Biochemist: Our starting design is a 90-residue minibinder against a KANL3/Tex30 alpha/beta hydrolase-like domain-containing protein. How does it sit?

The target sequence: MEVYTTKGGNTDSGPILVLAHGAGAPADSPFMIRLAESLAAQGVTTVRFEFPYMARRRKDGKKRPPDRQPKLLEHYEQVIAEVMAGSLSGRPLFIGGKSMGGRMASLLAADPRLEGRFNGVVCFGYPFHPPGKMDRWRIDHFPAVCCPVLVVQGTRDPFGKPDEVSERVASFKRLQLSWLEGGNHDFLPLAKQPESQEELIQQAAESAASFMGMH

The starting binder: LDDNAVDFPFSEKTIKEFFEVAATPSGKEALKAFATFSDDEQYEFAEKAIATLQDPKAKTLTVKVSSGTFTFNRTEMQLLIVEFLFEPYV

Modelled complex:
């Protein structure tokens, strides 16, 4: 199993986040590395992995569409099981990811077979709906999620903006929203904004670490 | 849309260009055709289109599906790959 572990600073007992990549970028993309480092500075250990289609692309350089959802979920569950069988067992377990990866984590957390296994879910840029298609929402599974969910979202994210999302998820008692002012789907700010992408990723990591019980 | 769209399907640039191309007559026709494909046909198309675009000399891709036979140029392949990634995997 190919994993990238980034140890949380100043602790061997902090939470573990099994962190999934998005559709187009590998586990070691600049965004994923920056996020993992920012979480580590907050005491969160991350374990990043690659879905099979991305691992194949790494090996042979050949671009492929993402695996179909059942294969994505099966692989993610296998990675979680292997992490929990290893040296990190017994620590608070969180799952999550960027975009597609976060959606896959939330679907696992909604699976009755896995009830009670996760302390929470963290989504970084959740794809609530395809850009421009406000009638195609990906939220029906959230009521089945029995653990807390944090969604960290840019306010300019075309997959879900504050005025579109807030009312739609208001009834989901376990779902929290944390908005990154001016951020898009990759947490890039407006060019005129004083914040950098790094600073928005840092804010995301701080919100996630707080959600996971770090201060 | 260009070769970068496959690598950065959700970038602000790619999303903007997607809607610009989708609004053209060619883009509307391509999306209309793609909407007639089954889920399996859309996935198979995405595999073929992604592979085809990695060859800079390839100009078109022709696919035969249950609703007909369709030929797409590079811009249309890029459009449909992004549409595919927006709908079934996000």
């Amino acid at each position: 199993m190919e994993v990238y572990t980034t140890k949380g600073g100043n602790t061997d007992s902090g939470p573990i986040l099994v962190l999934a990549h998005g559709a187009g970028a590998p586990a070691d993309s600049p965004f994923m590395i920056r996020l993992a480092e920012s979480l580590a500075a907050q005491g969160v250990t991350t374990v990043r992995f690659e879905f099979p289609y991305m691992a194949r692309r790494r090996k042979d350089g050949k671009k492929r569409p993402p695996d179909r959802q059942p294969k994505l979920l099966e692989h993610y569950e296998q990675v979680i099981a292997e992490v929990m069988a290893g040296s990190l067992s017994g620590r608070p377990l969180f799952i999550g990811g960027k975009s597609m990866g976060g959606r896959m984590a939330s679907l696992l957390a909604a699976d009755p077979r896995l009830e009670g296994r996760f302390n929470g879910v963290v989504c970084f840029g959740y794809p609530f709906h395809p850009p421009g298609k406000m009638d195609r929402w990906r939220i029906d599974h959230f009521p089945a999620v029995c653990c807390p969910v944090l969604v960290v979202q840019g306010t300019r994210d075309p997959f879900g903006k504050p005025d579109e999302v807030s009312e739609r998820v208001a009834s989901f008692k376990r779902l929290q929203l944390s908005w990154l002012e001016g951020g898009n789907h990759d947490f890039l700010p407006l060019a005129k904004q004083p914040e950098s992408q790094e600073e928005l990723i840092q804010q995301a990591a701080e919100s996630a670490a707080s959600f996971m019980g770090m201060h | 849309l260009d070769d970068n769209a496959v690598d950065f399907p959700f970038s602000e640039k790619t999303i903007k260009e997607f809607f610009e191309v989708a609004a053209t007559p060619s883009g509307k026709e391509a999306l209309k055709a793609f909407a007639t494909f089954s889920d399996d046909e859309q996935y198979e198309f995405a595999e073929k289109a992604i592979a085809t675009l990695q060859d800079p000399k390839a100009k078109t891709l022709t696919v035969k599906v249950s609703s007909g036979t369709f030929t797409f140029n590079r811009t249309e392949m890029q459009l449909l790959i992004v549409e595919f990634l927006f709908e079934p995997y996000v």

Structural biologist: Every structure and outcome here is a computational prediction, and none comes from an assay. The binder's third helix lies along a target loop running from K63 to R68. Binder Y43, A46, E47 and I50 gather around target P65, and binder D40 forms a salt bridge with target R68.

In the fourth helix, F86 rests against target P130, P131 and F159, while E83 and E87 pair with target K133, and E87 also with target R136. Nearer the binder's N-terminus, F10 meets target F159 and H185, and E12 pairs with target R156.

Biochemist: What does F86L do in the binder's fourth helix?

Structural biologist: It is a predicted loss. Leucine keeps the packing against target P131 and F159 and the backbone hydrogen bond to target R138. It gives up target P130, however, and binder V90 loses touch with target P127. The broader aromatic ring probably covers this proline-rich patch better. The starting design remains the incumbent, our best so far.

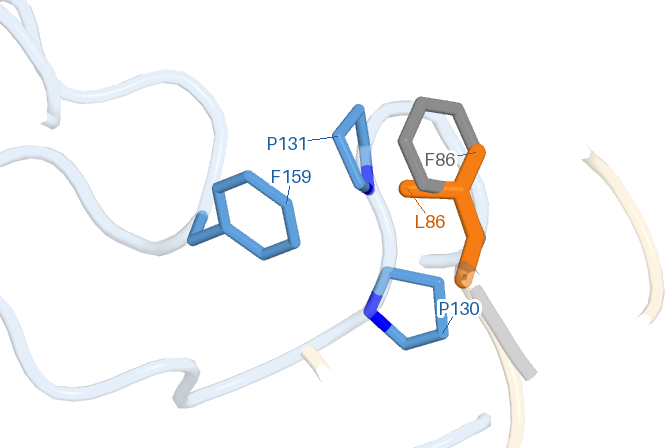
F86L beside target P130, P131 and F159, with the old side chain in gray, the new one in orange and target residues in blue. The close-ups each come from a single predicted structure, whose polar contacts are dashed; the discussion ignores those that don't recur across predictions.

Biochemist: And P88N, in the same helix?

Structural biologist: That mutant is predicted to bind better. Proline only grazes target R103, whereas N88 makes a backbone hydrogen bond to it. Proline constrains the backbone, so removing it may let the end of the helix settle into a better bonding position. P88N is carried forward.

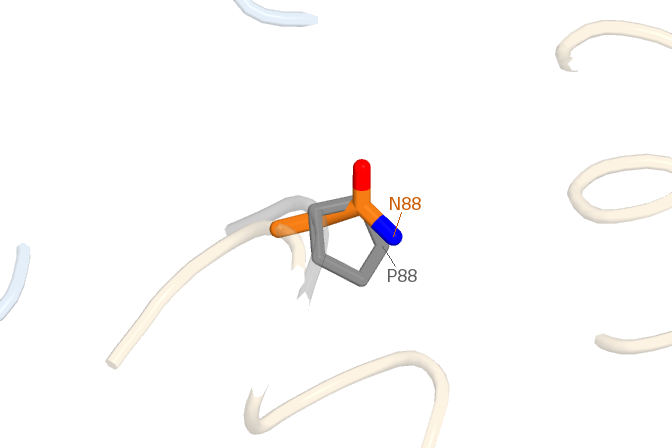
P88N in the binder, with no target residue near enough to draw.

Biochemist: How does D3Y compare with that new incumbent?

Structural biologist: The two are about level by the score. In the binder's opening loop, aspartate brushes target K63, and tyrosine packs against it. A ring can lie along a lysine's hydrocarbon chain, but that seems to add little here, so D3 stays.

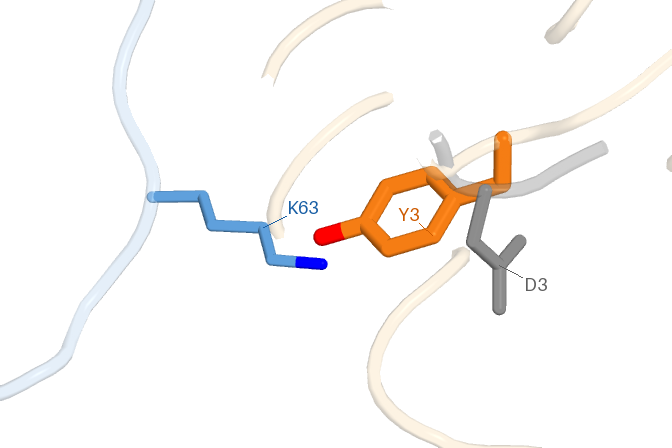
D3Y next to target K63.

Biochemist: What about A46V, in the third helix?

Structural biologist: It is predicted to be harmless, with no gain. Valine sits against target P65 just as alanine does. Elsewhere, binder P9 picks up target D186 while binder F10 leaves target H185. The incumbent keeps its alanine.

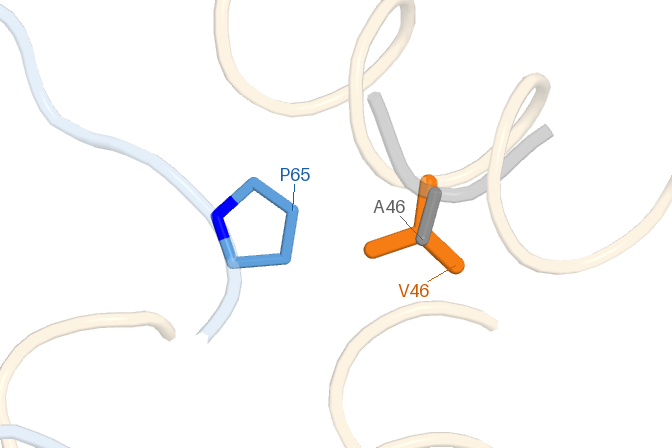
A46V with target P65.

Biochemist: Does taking a charge from the opening loop with D7N matter?

Structural biologist: Predicted binding hardly changes. Binder D7 forms salt bridges with target R57 and K63, while asparagine holds no lasting contact, and binder F10 again leaves target H185. The contacts don't explain why so little is lost, though salt bridges in water often yield little net energy. D7 is retained.

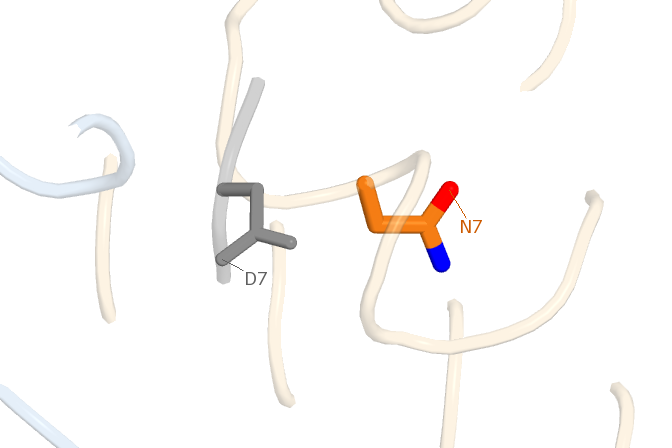
D7N with the old binder laid onto the new pose and no target residue within drawing range.

Biochemist: What comes of shortening an acid in the first helix with E12D?

Structural biologist: A predicted gain. In the incumbent, glutamate forms a salt bridge with target R156 and a hydrogen bond to target N184. Aspartate keeps both and also packs against that asparagine, so the shorter side chain may fit more snugly in this version of the binder. The incumbent becomes P88N+E12D.

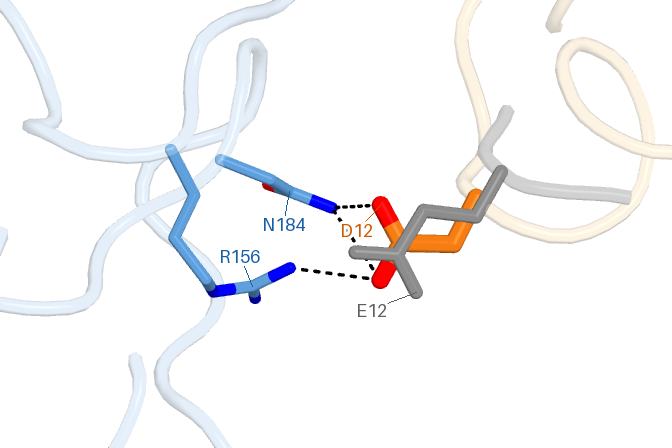
E12D alongside target R156 and N184.

Biochemist: How does I50W fare in the third helix?

Structural biologist: It is inferior by the score. Tryptophan touches the same target residues as isoleucine, K63, R64 and P65, but binder D7 loses its salt bridge to target R57. Since D7N gives up that bridge at no apparent cost, an awkward fit of the bulky ring is the likelier cause. I50 stays.

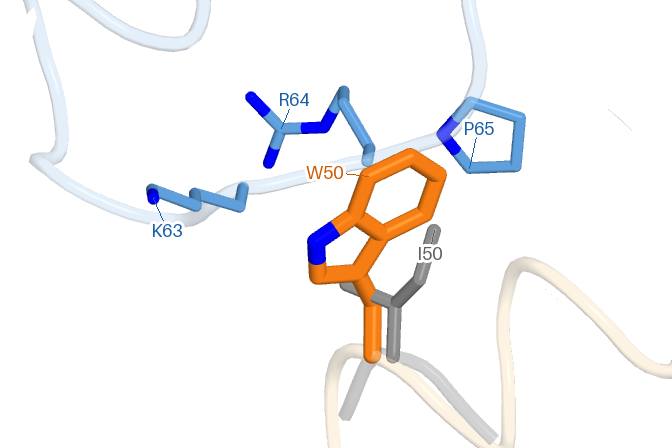
I50W against target K63, R64 and P65.

Biochemist: Suppose E87Q neutralizes an acid in the fourth helix?

Structural biologist: The mutant is predicted to bind about as well as the incumbent. The salt bridges to target K133 and R136 disappear, but Q87 keeps the backbone hydrogen bond to target R138 and adds one to target R136. Binder I15 also gains packing against target P131, and binder Y89 a hydrogen bond to the backbone of target P66. These may offset the lost charge. The mutation is set aside.

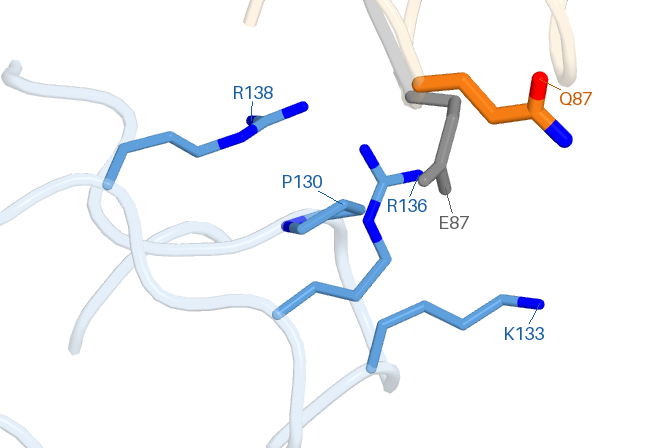
E87Q among target P130, K133, R136 and R138.

Biochemist: Back in the opening loop, what about D7T?

Structural biologist: It is neutral by the score. Threonine trades the salt bridges for glancing contact with target G24, A25, R57 and K63, while binder Y89 gains a hydrogen bond to the backbone of target P66. Together with D7N, this suggests the charge is dispensable, although the incumbent keeps it.

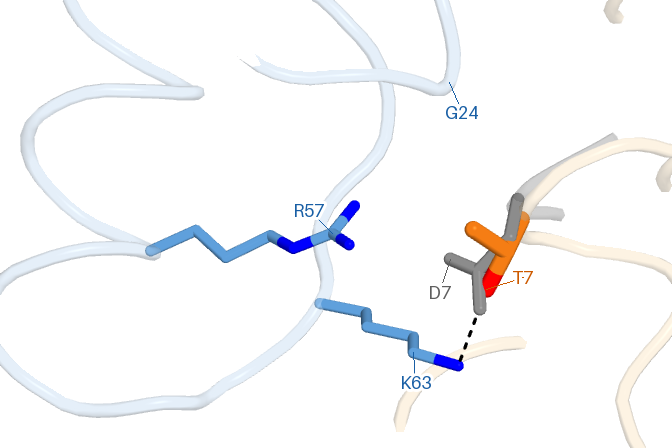
D7T near target G24, R57 and K63.

Biochemist: And T14I, in the first helix?

Structural biologist: There is no predicted gain or loss. Neither threonine nor isoleucine engages the target consistently, so the extra hydrophobic surface presumably has nothing there to cover. The incumbent stands.

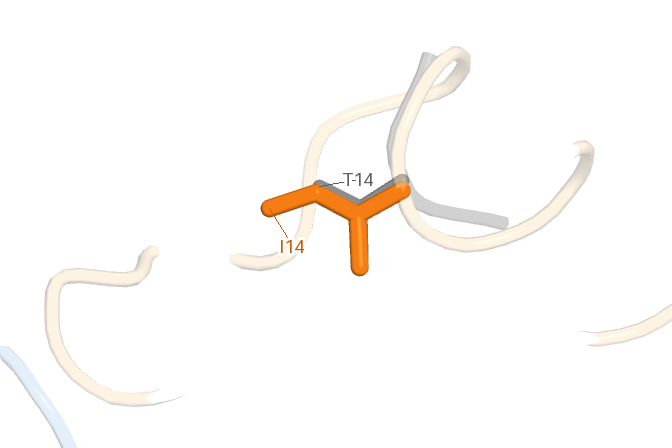
T14I, with no target residue close enough to show.

Biochemist: What happens with a leucine in the third helix, A46L?

Structural biologist: That mutation is predicted to be harmful. Leucine still contacts target P65, so the contacts alone give no reason. With alanine and valine both tolerated, I infer that the space beside this proline suits a compact side chain and that leucine reaches too far. A46 remains.

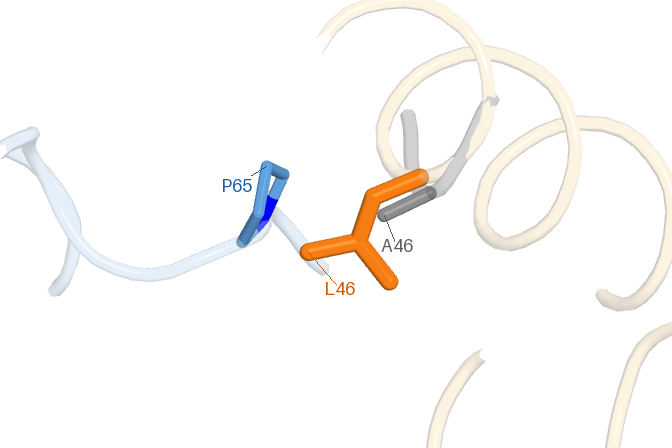
A46L beside target P65.

Biochemist: F10G removes a side chain from the opening loop. What follows?

Structural biologist: The mutant is superior by the score. Phenylalanine packs against target F159 and H185, whereas glycine only skims those two and target D186. Meanwhile binder Q54 gains contact with target K62. The local contacts don't explain the improvement, but a smaller, more flexible residue may let the rest of the binder seat better. The incumbent is now P88N+E12D+F10G.

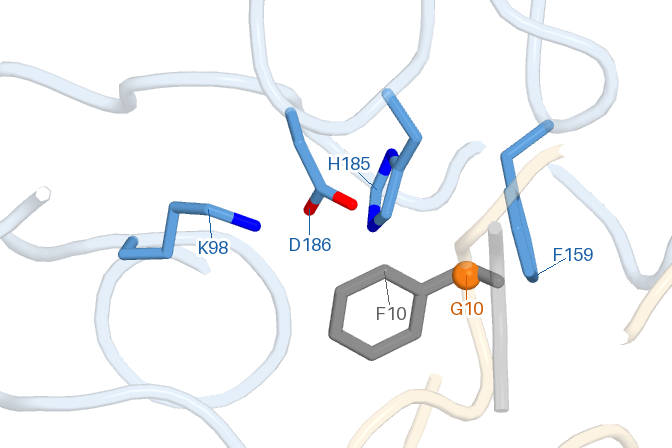
F10G with target K98, F159, H185 and D186.

Biochemist: How about adding a ring to that loop with V6Y?

Structural biologist: Predicted binding stays about the same. Valine lightly touches target G24, while tyrosine lies against target K63 and hydrogen-bonds to the backbone of target R64. As with D3Y, added contact brings no clear benefit, perhaps because holding a loop in place has a cost. V6 stays.

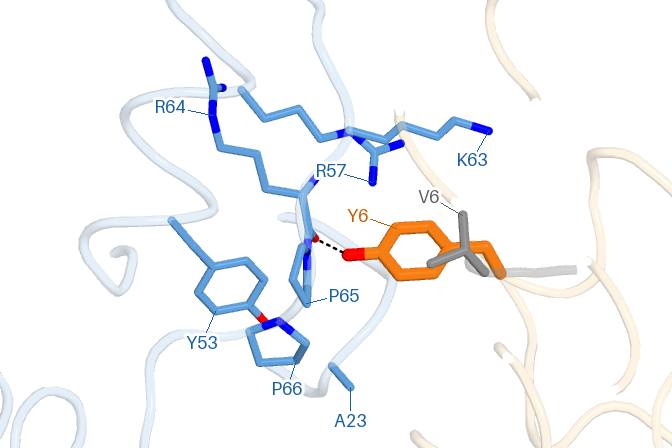
V6Y near target A23, Y53, R57 and K63 through P66.

Biochemist: What does V90E do at the binder's C-terminus?

Structural biologist: It roughly ties the incumbent by the score. Like valine, glutamate packs against target F159 and makes a backbone hydrogen bond to target R138. It adds packing against target A23 and hydrogen bonds to that residue's backbone and to target S99 and H185. The cost of stripping water from a carboxylate may cancel what those bonds offer. Valine is kept.

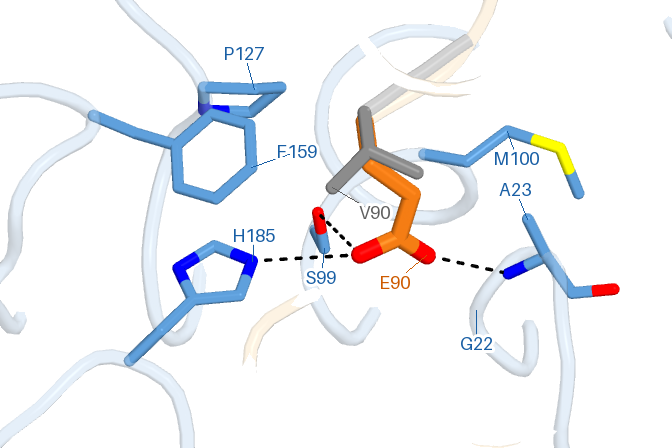
V90E among target residues including A23, S99, F159 and H185.

Biochemist: And the charge reversal E29R, in the second helix?

Structural biologist: It is predicted to be harmless, but no help. Neither side chain has a stable partner on the target, which probably explains the indifference to charge. The mutation is not adopted.

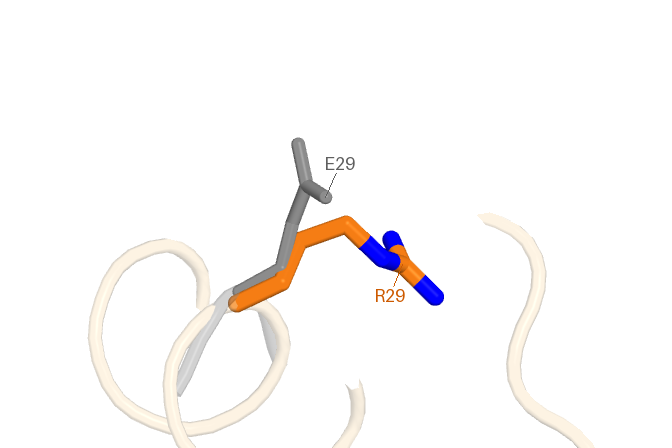
E29R, with no target residue in drawing range.

Biochemist: Returning to the first helix, what is the effect of D12Y?

Structural biologist: This mutant is predicted to bind worse. Tyrosine loses the salt bridge to target R156, along with the hydrogen bond and packing at target N184, and finds no lasting replacement. Binder Q54 also leaves target K62. New contacts, from binder F8 to target A23 and G24 and from binder P9 to target K63, apparently cannot compensate. D12 stays.

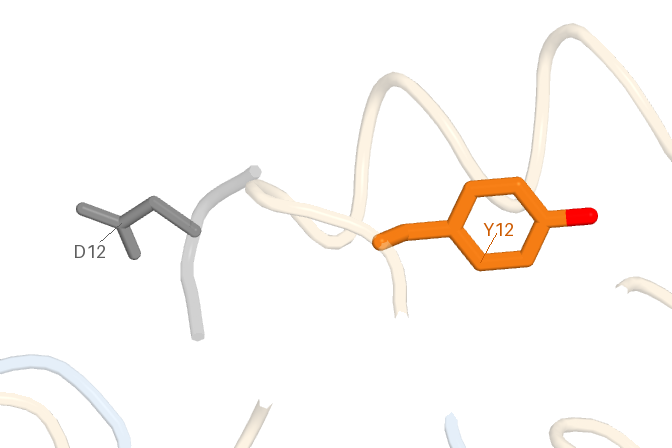
D12Y with the old binder superposed on the new pose and no target residue near enough to draw.

Biochemist: What if D12E puts the glutamate back?

Structural biologist: The score is essentially unchanged, so the incumbent holds. Glutamate keeps the bonds to target R156 and N184 and loses only the packing against the latter. Aspartate's earlier advantage doesn't reappear now that F10G is present, so it may depend on context. The safer inference is that this position favors an acid.

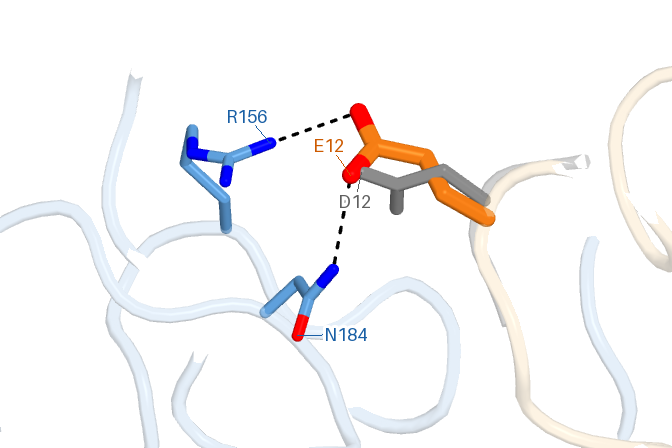
D12E beside target R156 and N184.

Biochemist: Which design comes out best overall?

Structural biologist: F10G+E12D+P88N, which is predicted to bind far better than the start and has a confidently modelled interface.

Its sequence is: LDDNAVDFPGSDKTIKEFFEVAATPSGKEALKAFATFSDDEQYEFAEKAIATLQDPKAKTLTVKVSSGTFTFNRTEMQLLIVEFLFENYV

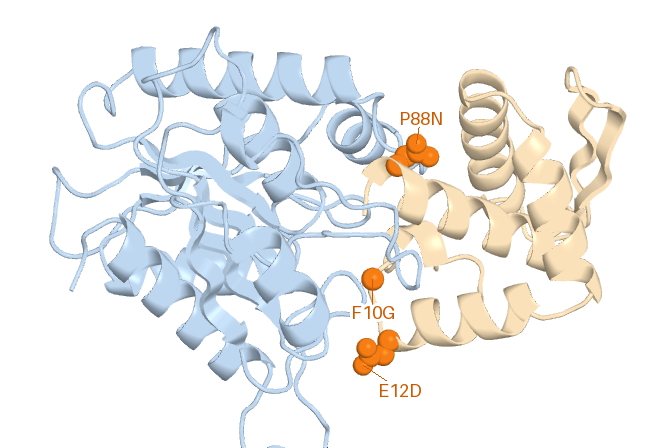
The whole final complex, with the target in pale blue, the binder in pale orange and F10G, E12D and P88N marked by orange spheres.

Biochemist: So what does this target want from a binder?

Structural biologist: The predictions favor well-fitted packing against its proline-rich loops, flanked by polar contacts. Around target P65, they favor a compact alanine or valine at binder position 46 and isoleucine at 50. Against target P131 and F159, they favor phenylalanine at binder position 86. Binder Y43 and Y89 also hold the backbone around target P66 in the model, though no mutant tests them.

Elsewhere on the binder, they favor an acid at 12 for target R156 and N184, glycine over phenylalanine at 10, and asparagine over proline at 88, where the backbone can bond to target R103. Not every salt bridge seems necessary, since binder positions 7 and 87 accept neutral residues, and extra contacts at 3, 6 and 90 bring no predicted gain. The choices to avoid, as modelled, are leucine at 46 or 86, tryptophan at 50 and tyrosine in place of the acid at 12.